# An antibody Fv against a Bacillota RNase H1/viroplasmin domain

The starting design was an antibody Fv seated against an RNase H1/viroplasmin domain-containing protein from Bacillota, with both chains gathered around one target helix. All structures and binding outcomes here were predicted by computation, and none was measured.

Target: MAKKKIYAVRKGHKTGLFYTWDECKKAVHGYSGAEYKGFLTKEEAEAFLNIGAAKIITNKNSSRQQLV

Starting design: VH: EVQLQQSGAEIVRSGASVKLSCAASGFNVNDNFVHWVKQRPEQGLEWIGWILASYGNIAYAPKFQGKATMTADTSSNTAYLQLSRLTSEDTAVYFCNGTMEDEDGELYSYWGQGTTLTVSS VL: DVLMTQTPLSLPVSLGDQASISCRSSQSLLQNDDHIFLEWYLQKPGQSPKLLIYKASDRASGVPDRFSGSGSGTDFTLKISRVEAEDLGVYYCFQDLKIPPTFGGGTKLEIK

Folding the sequences together gives this model.
């Protein structure tokens, strides 16, 4: 029986919480140095984001590389 | 019902270019990964690349850098594969493959019927 | 690139036999102790590939339970408990963890 997880992305094309693997995969696939992890609870996922951030986040800019 | 309808067989001269299409219904080309896969006669499967148009992300296998160009047209819900400077090594069947997962994490992998490309000298 | 090595290249069987196909990756396909990026496909003659197994062990929708996948890390196995005529064709393993995604060389399941 598969456990549903909440995914926290610290580094990727998009960051934050994702409630399906499908959306998490889109945010991280092909991103060099992606950092993410799945958790059973939202509280754990939020803690992972805060541990990865050294400062209060204003999402200042997502750098995207378009592969040719 | 999901369908990926690929363009018809092509016979194209060596040195030319060709653009193959993959028209989707029941599957959103802009929002999901679309892969292209090559299969030469009597050979195995060879991954060319994927495109995720909503993110503006594309990846190519190294051997197809400069050979293949993938694009997507949201208005027609169609993915394209362009192959340039064709040689006999490009003679193959080309598949498009769309993938997505549902909310329960079940993977769906939809394949077009394949397009046969024959490169003549 | 992640090298995917399948064995055997050809697997002759009688109908009703158990079949076992191996796939070895040159790098671990397990991400974050969670996802295993290994899929199995069957390509019947003249047809497009069809997904059988994802995440090393999960059967795709509509795939009979005589198909089972196992393994983690670098060593993976596809088993067919009782081969039927419709199971004949070429089996491919596929990884989609590292760019470029790569296929194994294929295993042809055929009648003795």
């Amino acid at each position: 029986m598969a456990k549903k997880k909440i995914y926290a992305v610290r580094k990727g094309h998009k960051t934050g919480l994702f409630y399906t693997w499908d959306e998490c995969k889109k945010a991280v696939h092909g991103y060099s140095g992606a950092e993410y992890k799945g958790f059973l609870t939202k509280e754990e996922a939020e803690a992972f984001l805060n541990i990865g951030a050294a400062k209060i986040i204003t999402n200042k800019n997502s750098s995207r590389q378009q592969l040719v | 019902e999901v369908q990926l309808q690929q363009s018809g067989a092509e016979i194209v001269r060596s040195g030319a270019s060709v653009k193959l299409s993959c028209a989707a219904s029941g599957f959103n080309v802009n929002d999901n990964f679309v892969h292209w896969v090559k299969q030469r006669p009597e050979q195995g499967l060879e991954w060319i690349g994927w495109i995720l148009a909503s993110y503006g992300n594309i990846a190519y296998a190294p051997k197809f850098q400069g050979k293949a160009t993938m694009t997507a047209d949201t208005s027609s819900n169609t993915a394209y594969l362009q192959l340039s400077r064709l040689t006999s090594e490009d003679t193959a069947v080309y598949f498009c493959n769309g993938t997505m997962e549902d909310e329960d994490g079940e993977l769906y992998s939809y394949w077009g019927q394949g397009t046969t490309l024959t490169v003549s000298s | 690139d992640v090298l995917m090595t399948q064995t055997p290249l050809s697997l002759p069987v009688s109908l009703g036999d158990q079949a076992s196909i191996s796939c070895r990756s040159s790098q671990s396909l397990l991400q974050n102790d969670d996802h295993i990026f290994l899929e199995w496909y069957l390509q019947k003659p003249g047809q497009s590939p069809k997904l059988l197994i994802y995440k090393a062990s999960d059967r795709a929708s509509g795939v009979p339970d005589r198909f089972s996948g196992s393994g983690s890390g670098t060593d993976f196995t596809l088993k067919i408990s009782r081969v039927e005529a419709e199971d004949l064709g070429v089996y491919y393993c596929f990884q989609d963890l590292k760019i470029p995604p790569t296929f194994g060389g294929g295993t042809k399941l055929e009648i003795k």

Numbering is sequential along each chain, and binder residues are marked VH or VL.

On the target's helix, Lys26 lay against VH Phe33, VH Leu52 and VH Tyr55 and formed a backbone hydrogen bond with VH Asp31. Target Trp21 met VL His35, VL Phe37 and VH Glu101, while VL Asp96 linked target Lys25 to His29 in the following loop. On the flanks, CDR-H2 reached the target's His13 loop, and CDR-L1 reached its Lys5 and the strand carrying Tyr36.

## Mutant 1

VH Asn57→Phe was expected to weaken the complex greatly relative to the starting design. This CDR-H2 asparagine had packed against target His13 and hydrogen-bonded to it. The mutant could not be placed reliably, but a phenyl ring has no polar group, so loss of that bond was a plausible cause.

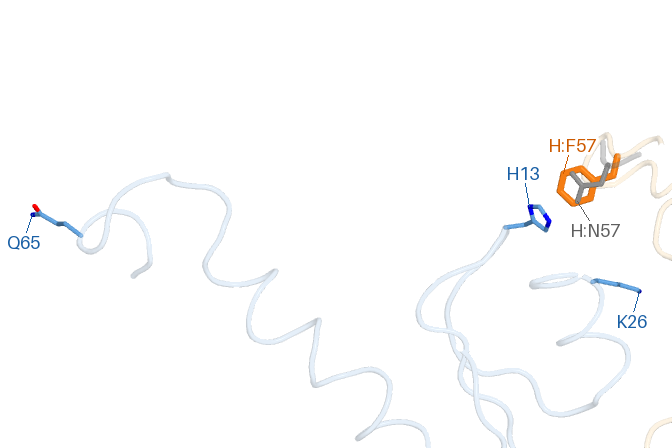
VH Asn57→Phe is shown with the old side chain in gray, the new one in orange, and target His13, Lys26 and Gln65 in blue. The close-ups each come from a single predicted structure, whose polar contacts are dashed; the discussion ignores those that don't recur across predictions.

## Mutant 2

One would have expected VH Tyr55→Gln to bind more weakly than the starting design. The CDR-H2 tyrosine had spanned the target's loop residues His13 and Lys14 and its helix residues Lys26 and Ala27. No dependable pose emerged, though glutamine probably offered too little surface to cover both elements.

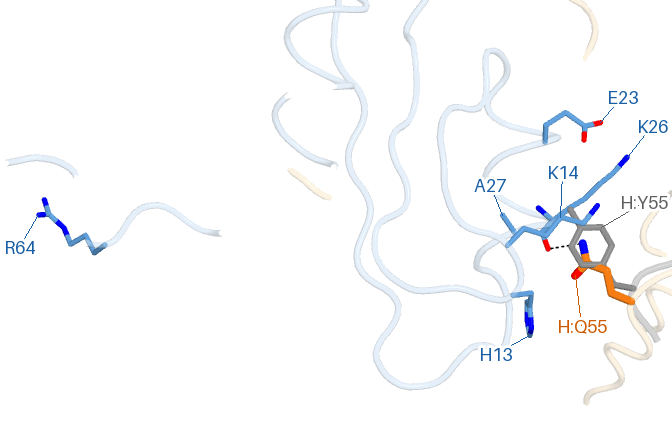
VH Tyr55→Gln is shown with nearby target residues including His13, Lys14, Lys26 and Ala27.

## Mutant 3

Given VH Asn57→Asp, predicted binding dropped. Aspartate kept the shape of the residue that had bonded to target His13 but exchanged its hydrogen-bond donor for a negative charge. Either change could have mattered, and the model was too uncertain to distinguish them.

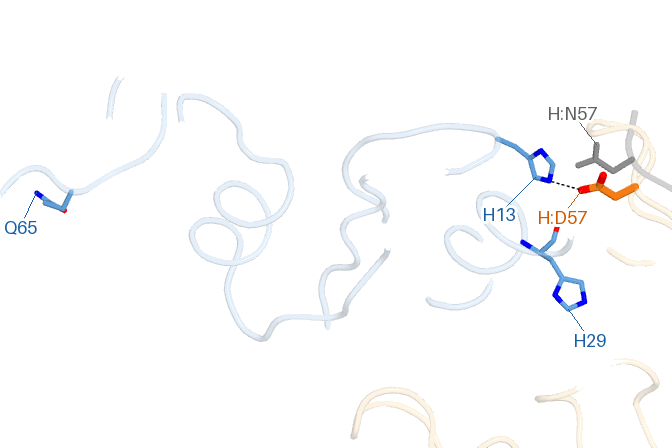
VH Asn57→Asp appears beside target His13, His29 and Gln65.

## Mutant 4

With VH Phe33→Leu/VL Phe37→Arg, the modelled hold on the target loosened sharply. The VH ring, in CDR-H1, had rested on target Lys25, Lys26 and His29, and the VL ring, in CDR-L1, on target Trp21. The new contacts were unresolved. Reduced aromatic packing and a positive charge near a lysine-bearing helix were both reasonable suspects.

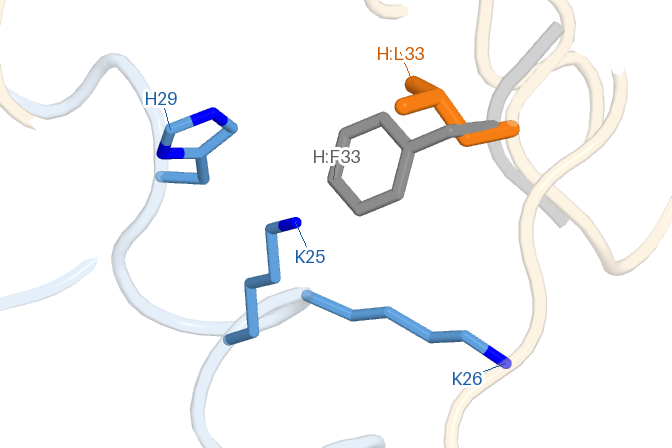
VH Phe33→Leu is laid onto the earlier design's pose, with target Lys25, Lys26 and His29.

## Mutant 5

Applied to the starting design, VH Phe33→Asn/VH Ala59→Tyr was predicted to disfavor binding strongly. A small amide replaced the ring covering target Lys25, Lys26 and His29, while a bulky ring entered a CDR-H2 position with no lasting contact. Lost packing seemed likely, but without a trustworthy structure, crowding by the tyrosine remained possible too.

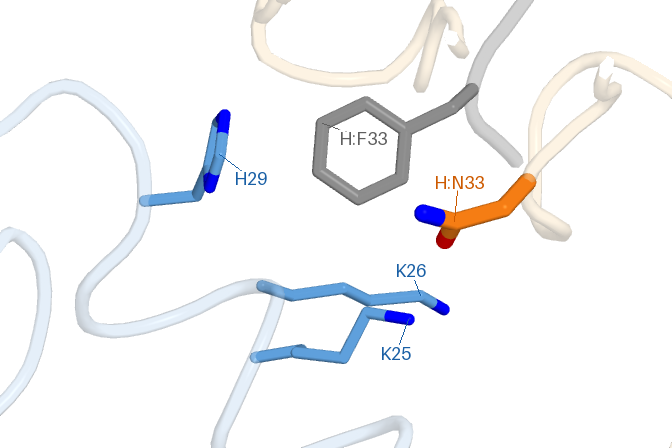
VH Phe33→Asn is drawn with target Lys25, Lys26 and His29.

## Mutant 6

The binding prediction for VH Tyr55→Phe/VL Asp96→Ser was a loss. Phenylalanine retained the ring that had bridged the target's loop and helix, dropping only the hydroxyl. Serine removed the CDR-L3 carboxylate that had formed a salt bridge with target Lys25 and a hydrogen bond with His29. That looked like the greater sacrifice, although the mutations were not separated and the pose was uncertain.

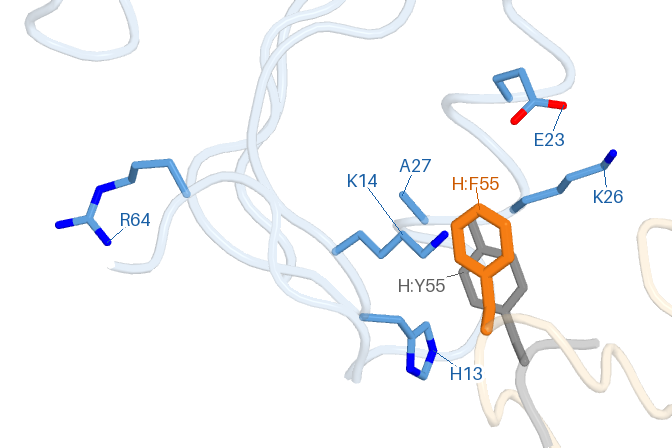
VH Tyr55→Phe appears among target residues including His13, Lys14, Lys26 and Ala27.

## Mutant 7

VH Glu103→Pro/VL Asp96→Tyr was expected to weaken the complex. The CDR-H3 glutamate had only grazed target Lys4 and Thr20, whereas the aspartate had paired with target Lys25. No clear binding mode was found. Tyrosine could not supply that charge, and proline may also have constrained its own loop.

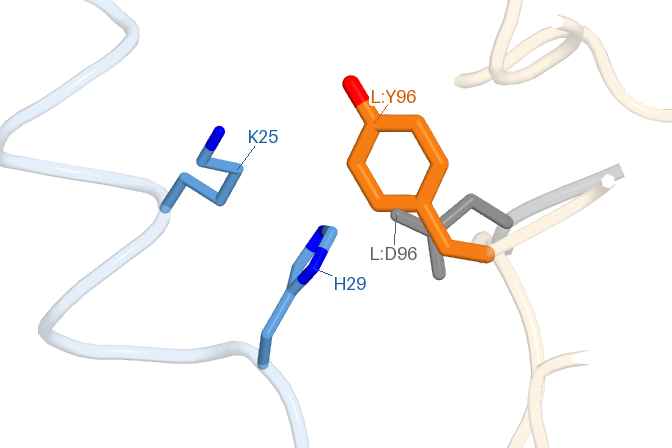
VL Asp96→Tyr is shown with target Lys25 and His29.

## Mutant 8

One would have expected VH Ser54→Val to bind more weakly than the starting design. This CDR-H2 serine had no persistent contact with the target, and the mutant's placement was unreliable, so the contacts did not explain the result.

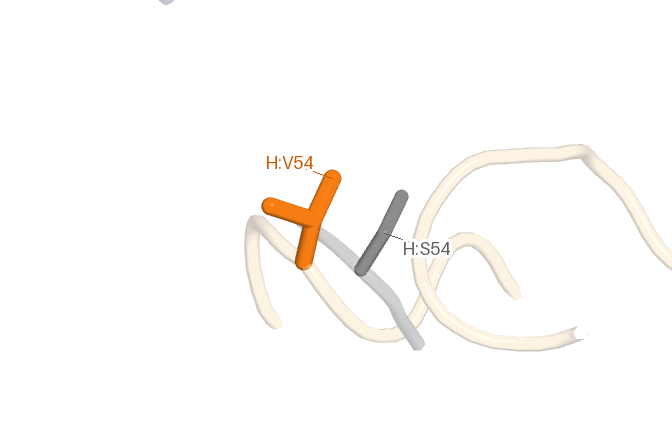
VH Ser54→Val is shown with no target residue close enough to draw.

## Mutant 9

Given VH Phe33→Gln/VH Tyr55→Trp, computed binding fell steeply. Both original rings had leaned on target Lys26. Glutamine may have supplied too little flat surface, and tryptophan may have fitted poorly between the target's loop and helix, but there was no firm structure to check either idea against.

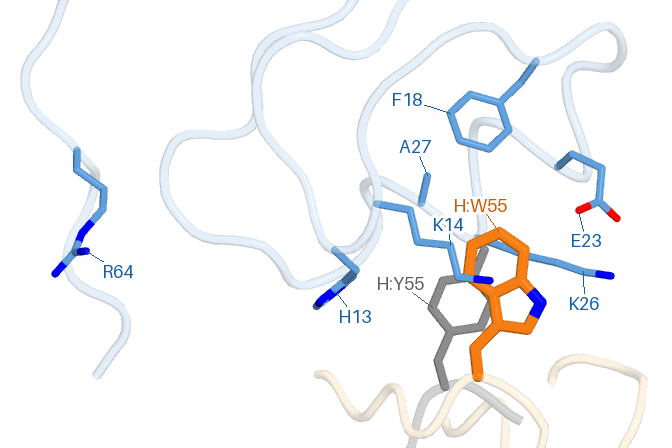
VH Tyr55→Trp is drawn with target residues including His13, Lys14, Phe18 and Lys26.

## Mutant 10

With VH Asn57→Arg/VL Asp34→Glu, the predicted hold on the target tightened. Arginine preserved the hydrogen bond and packing with target His13. In CDR-L1, glutamate kept the salt bridge to target Lys5, and now also lay against the target's Tyr36 and Lys37 and hydrogen-bonded to the backbone of its Gly38. Elsewhere, VH Glu101 lost its hydrogen bond to target Trp21.

Glutamate's extra methylene plausibly brought the strand within reach, although either mutation could have supplied the gain. Both were carried forward in the best design so far.

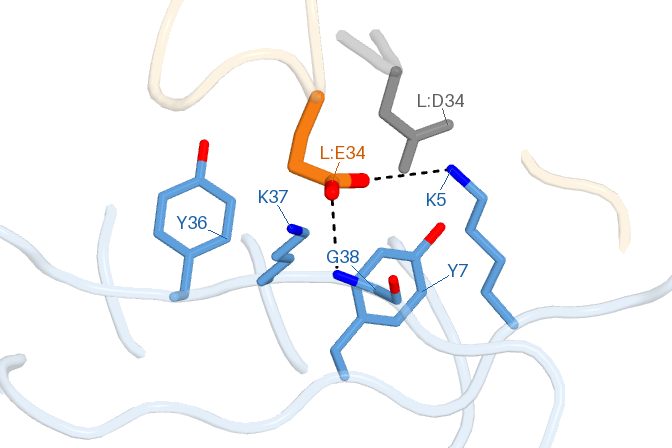
VL Asp34→Glu is shown with target Lys5, Tyr7, Tyr36, Lys37 and Gly38.

## Mutant 11

Applied to the best design so far, VH Asn28→Ser/VL Lys98→His was predicted to favor binding. Neither position, in CDR-H1 and CDR-L3 respectively, touched the target consistently before or after, so direct contacts offered no explanation. Both mutations were kept, and this became the best design so far.

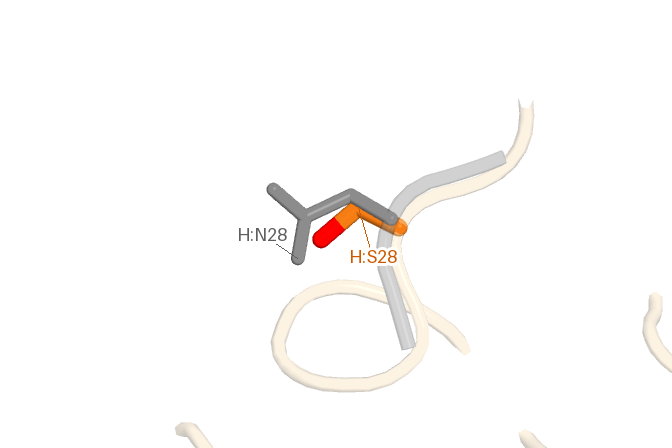
VH Asn28→Ser appears with no target residue near enough to include.

## Mutant 12

The binding prediction for VL Glu34→His/VL Asp96→Leu was a large loss. The two acids had formed salt bridges with target Lys5 and Lys25 and hydrogen bonds with target Gly38 and His29, respectively. The mutant's geometry stayed unresolved, but neither a mostly neutral histidine nor a nonpolar leucine seemed able to replace those charge pairs.

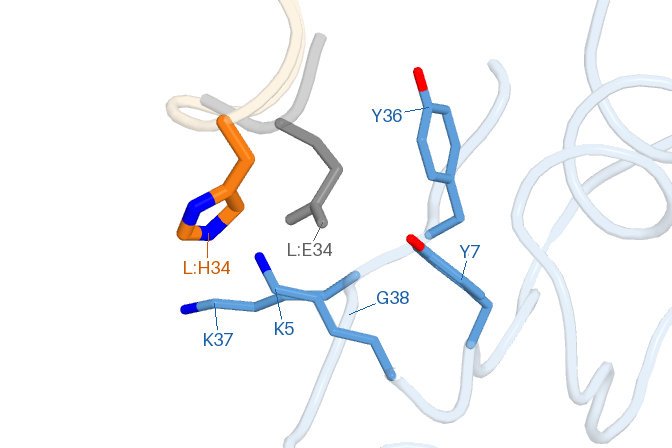
VL Glu34→His is drawn with target Lys5, Tyr7, Tyr36, Lys37 and Gly38.

## Mutant 13

VH Leu52→Ser/VL Asp96→Leu was expected to weaken the complex severely. The CDR-H2 leucine had packed against target Lys26, and the aspartate had held target Lys25 and His29. No convincing pose remained. Presumably the small serine gave up packing while the new leucine gave up polar bonds, in unknown shares of the loss.

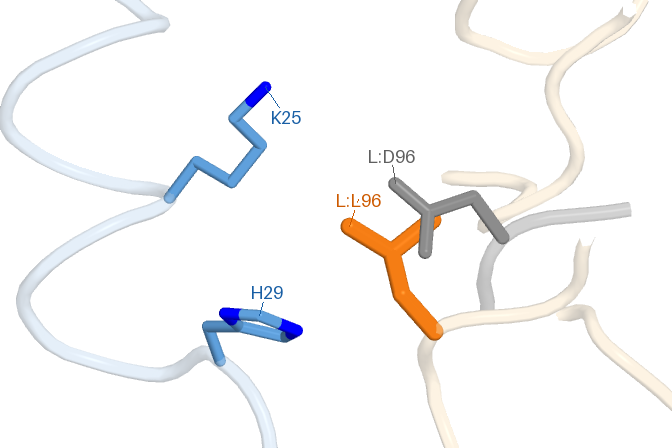
VL Asp96→Leu appears beside target Lys25 and His29.

## Mutant 14

One would have expected VL Phe37→Tyr/VL Ile99→Tyr to bind far more weakly than the best design so far. In that design the phenylalanine touched target Trp21 and His29, and the CDR-L3 isoleucine sat against target Gly30. Both mutations added bulk and a hydroxyl at existing contacts, so crowding was a fair guess, though no reliable model confirmed it.

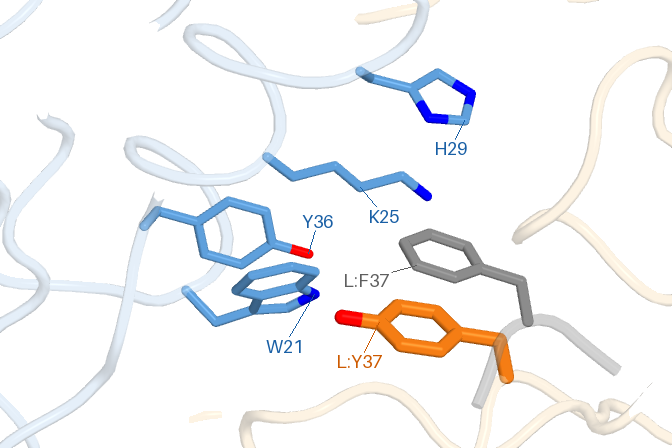
VL Phe37→Tyr is shown with target Trp21, Lys25, His29 and Tyr36.

## Mutant 15

Given VH Glu101→Arg/VH Asp104→Trp, predicted binding dropped sharply. The CDR-H3 glutamate had packed against target Trp21 and Asp22, with a backbone hydrogen bond to Asp22 and a salt bridge to Lys25, but its charge sat close to that of Asp22. Arginine turned that like-charge approach into a salt bridge, yet lost the backbone bond and the contacts with target Trp21 and Lys25.

The new charge pair may not have repaid those losses. VH position 104 made no stable contact with either side chain, though an indirect cost from tryptophan could not be excluded.

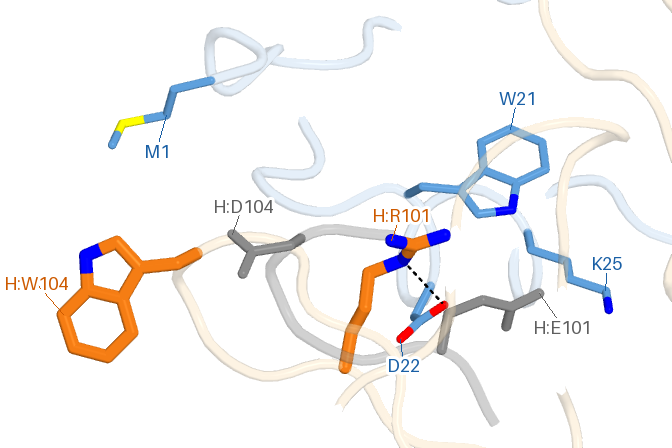
VH Glu101→Arg/VH Asp104→Trp is drawn with target Met1, Trp21, Asp22 and Lys25.

## Mutant 16

With VH Arg57→Ser/VL Asp96→Ser, the modelled hold loosened greatly. The arginine had bonded to target His13, and the aspartate to target Lys25 and His29. The new contacts could not be assigned, but the serines were probably too short to preserve those hydrogen bonds, and neither could form a salt bridge.

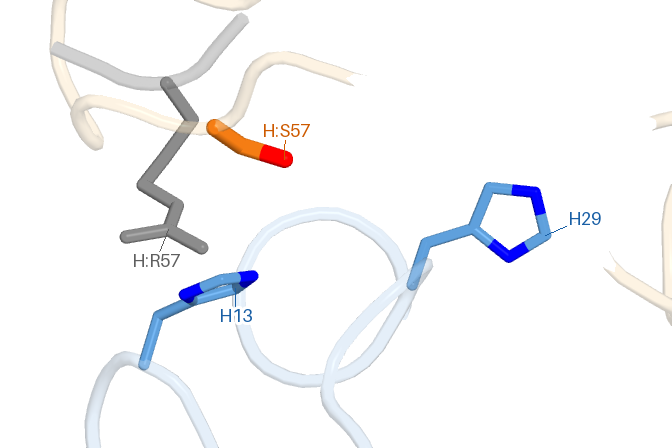
VH Arg57→Ser appears with target His13 and His29.

## Mutant 17

Applied to the best design so far, VH Glu101→Tyr was predicted to favor binding strongly. Tyrosine kept the packing against target Trp21 and Asp22 and the backbone hydrogen bond to Asp22, and it lay against target Lys25 in place of the former salt bridge. VL Phe37 also gained contact with that lysine, while VL Glu34 lost contact with target Tyr7.

The likely benefit was removal of a negative charge beside target Asp22 while an aromatic ring covered the helix surface. Arginine had also relieved the repulsion, but without that coverage. The mutation was kept.

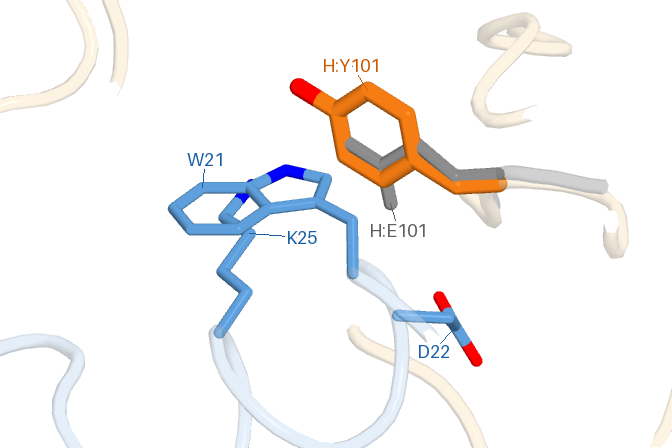
VH Glu101→Tyr is shown with target Trp21, Asp22 and Lys25.

## What this target wants from a binder

Mutant 17 was the best design overall, with far better predicted binding than the start. It carried VH Asn28→Ser/VH Asn57→Arg/VH Glu101→Tyr/VL Asp34→Glu/VL Lys98→His.

Final design: VH: EVQLQQSGAEIVRSGASVKLSCAASGFSVNDNFVHWVKQRPEQGLEWIGWILASYGRIAYAPKFQGKATMTADTSSNTAYLQLSRLTSEDTAVYFCNGTMYDEDGELYSYWGQGTTLTVSS VL: DVLMTQTPLSLPVSLGDQASISCRSSQSLLQNDEHIFLEWYLQKPGQSPKLLIYKASDRASGVPDRFSGSGSGTDFTLKISRVEAEDLGVYYCFQDLHIPPTFGGGTKLEIK

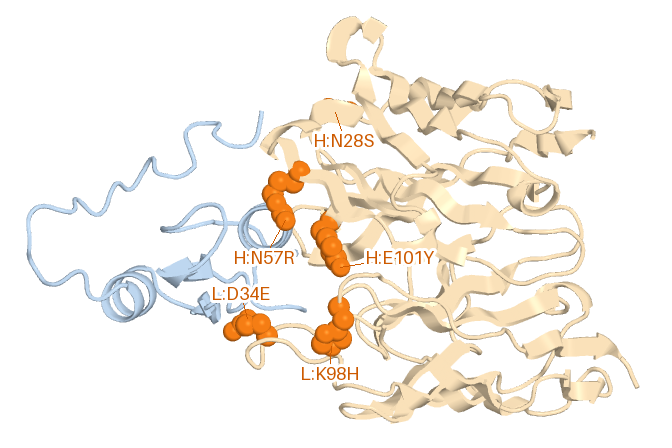
The final complex is shown with the target in pale blue, the binder in pale orange, and side chains that differ from the start as orange spheres.

The predictions favored aromatic and nonpolar cover over the target from Trp21 to His29, supplied by VH Phe33, VH Trp50, VH Leu52, VH Tyr55, VH Tyr101 and VL Phe37. The clearest lesson was at VH position 101, where a neutral ring beside target Asp22 was preferred to an acid, even at the cost of a salt bridge.

They also favored acids facing the target's lysines: VL Asp96 for Lys25, and VL Glu34 for Lys5 and the nearby strand. Every mutant that replaced VL Asp96 fared worse, although each carried a second mutation. At VH position 57, the preference appeared to be for a hydrogen-bond donor long enough to reach target His13, such as asparagine or arginine.

The changes to avoid were phenylalanine or aspartate at VH position 57, glutamine at VH position 55 and valine at VH position 54. On the weaker evidence of paired mutations, the predictions also discouraged replacing VH Phe33 or VL Phe37, shrinking VH Leu52, and gaining a salt bridge to target Asp22 at the expense of packing on the helix.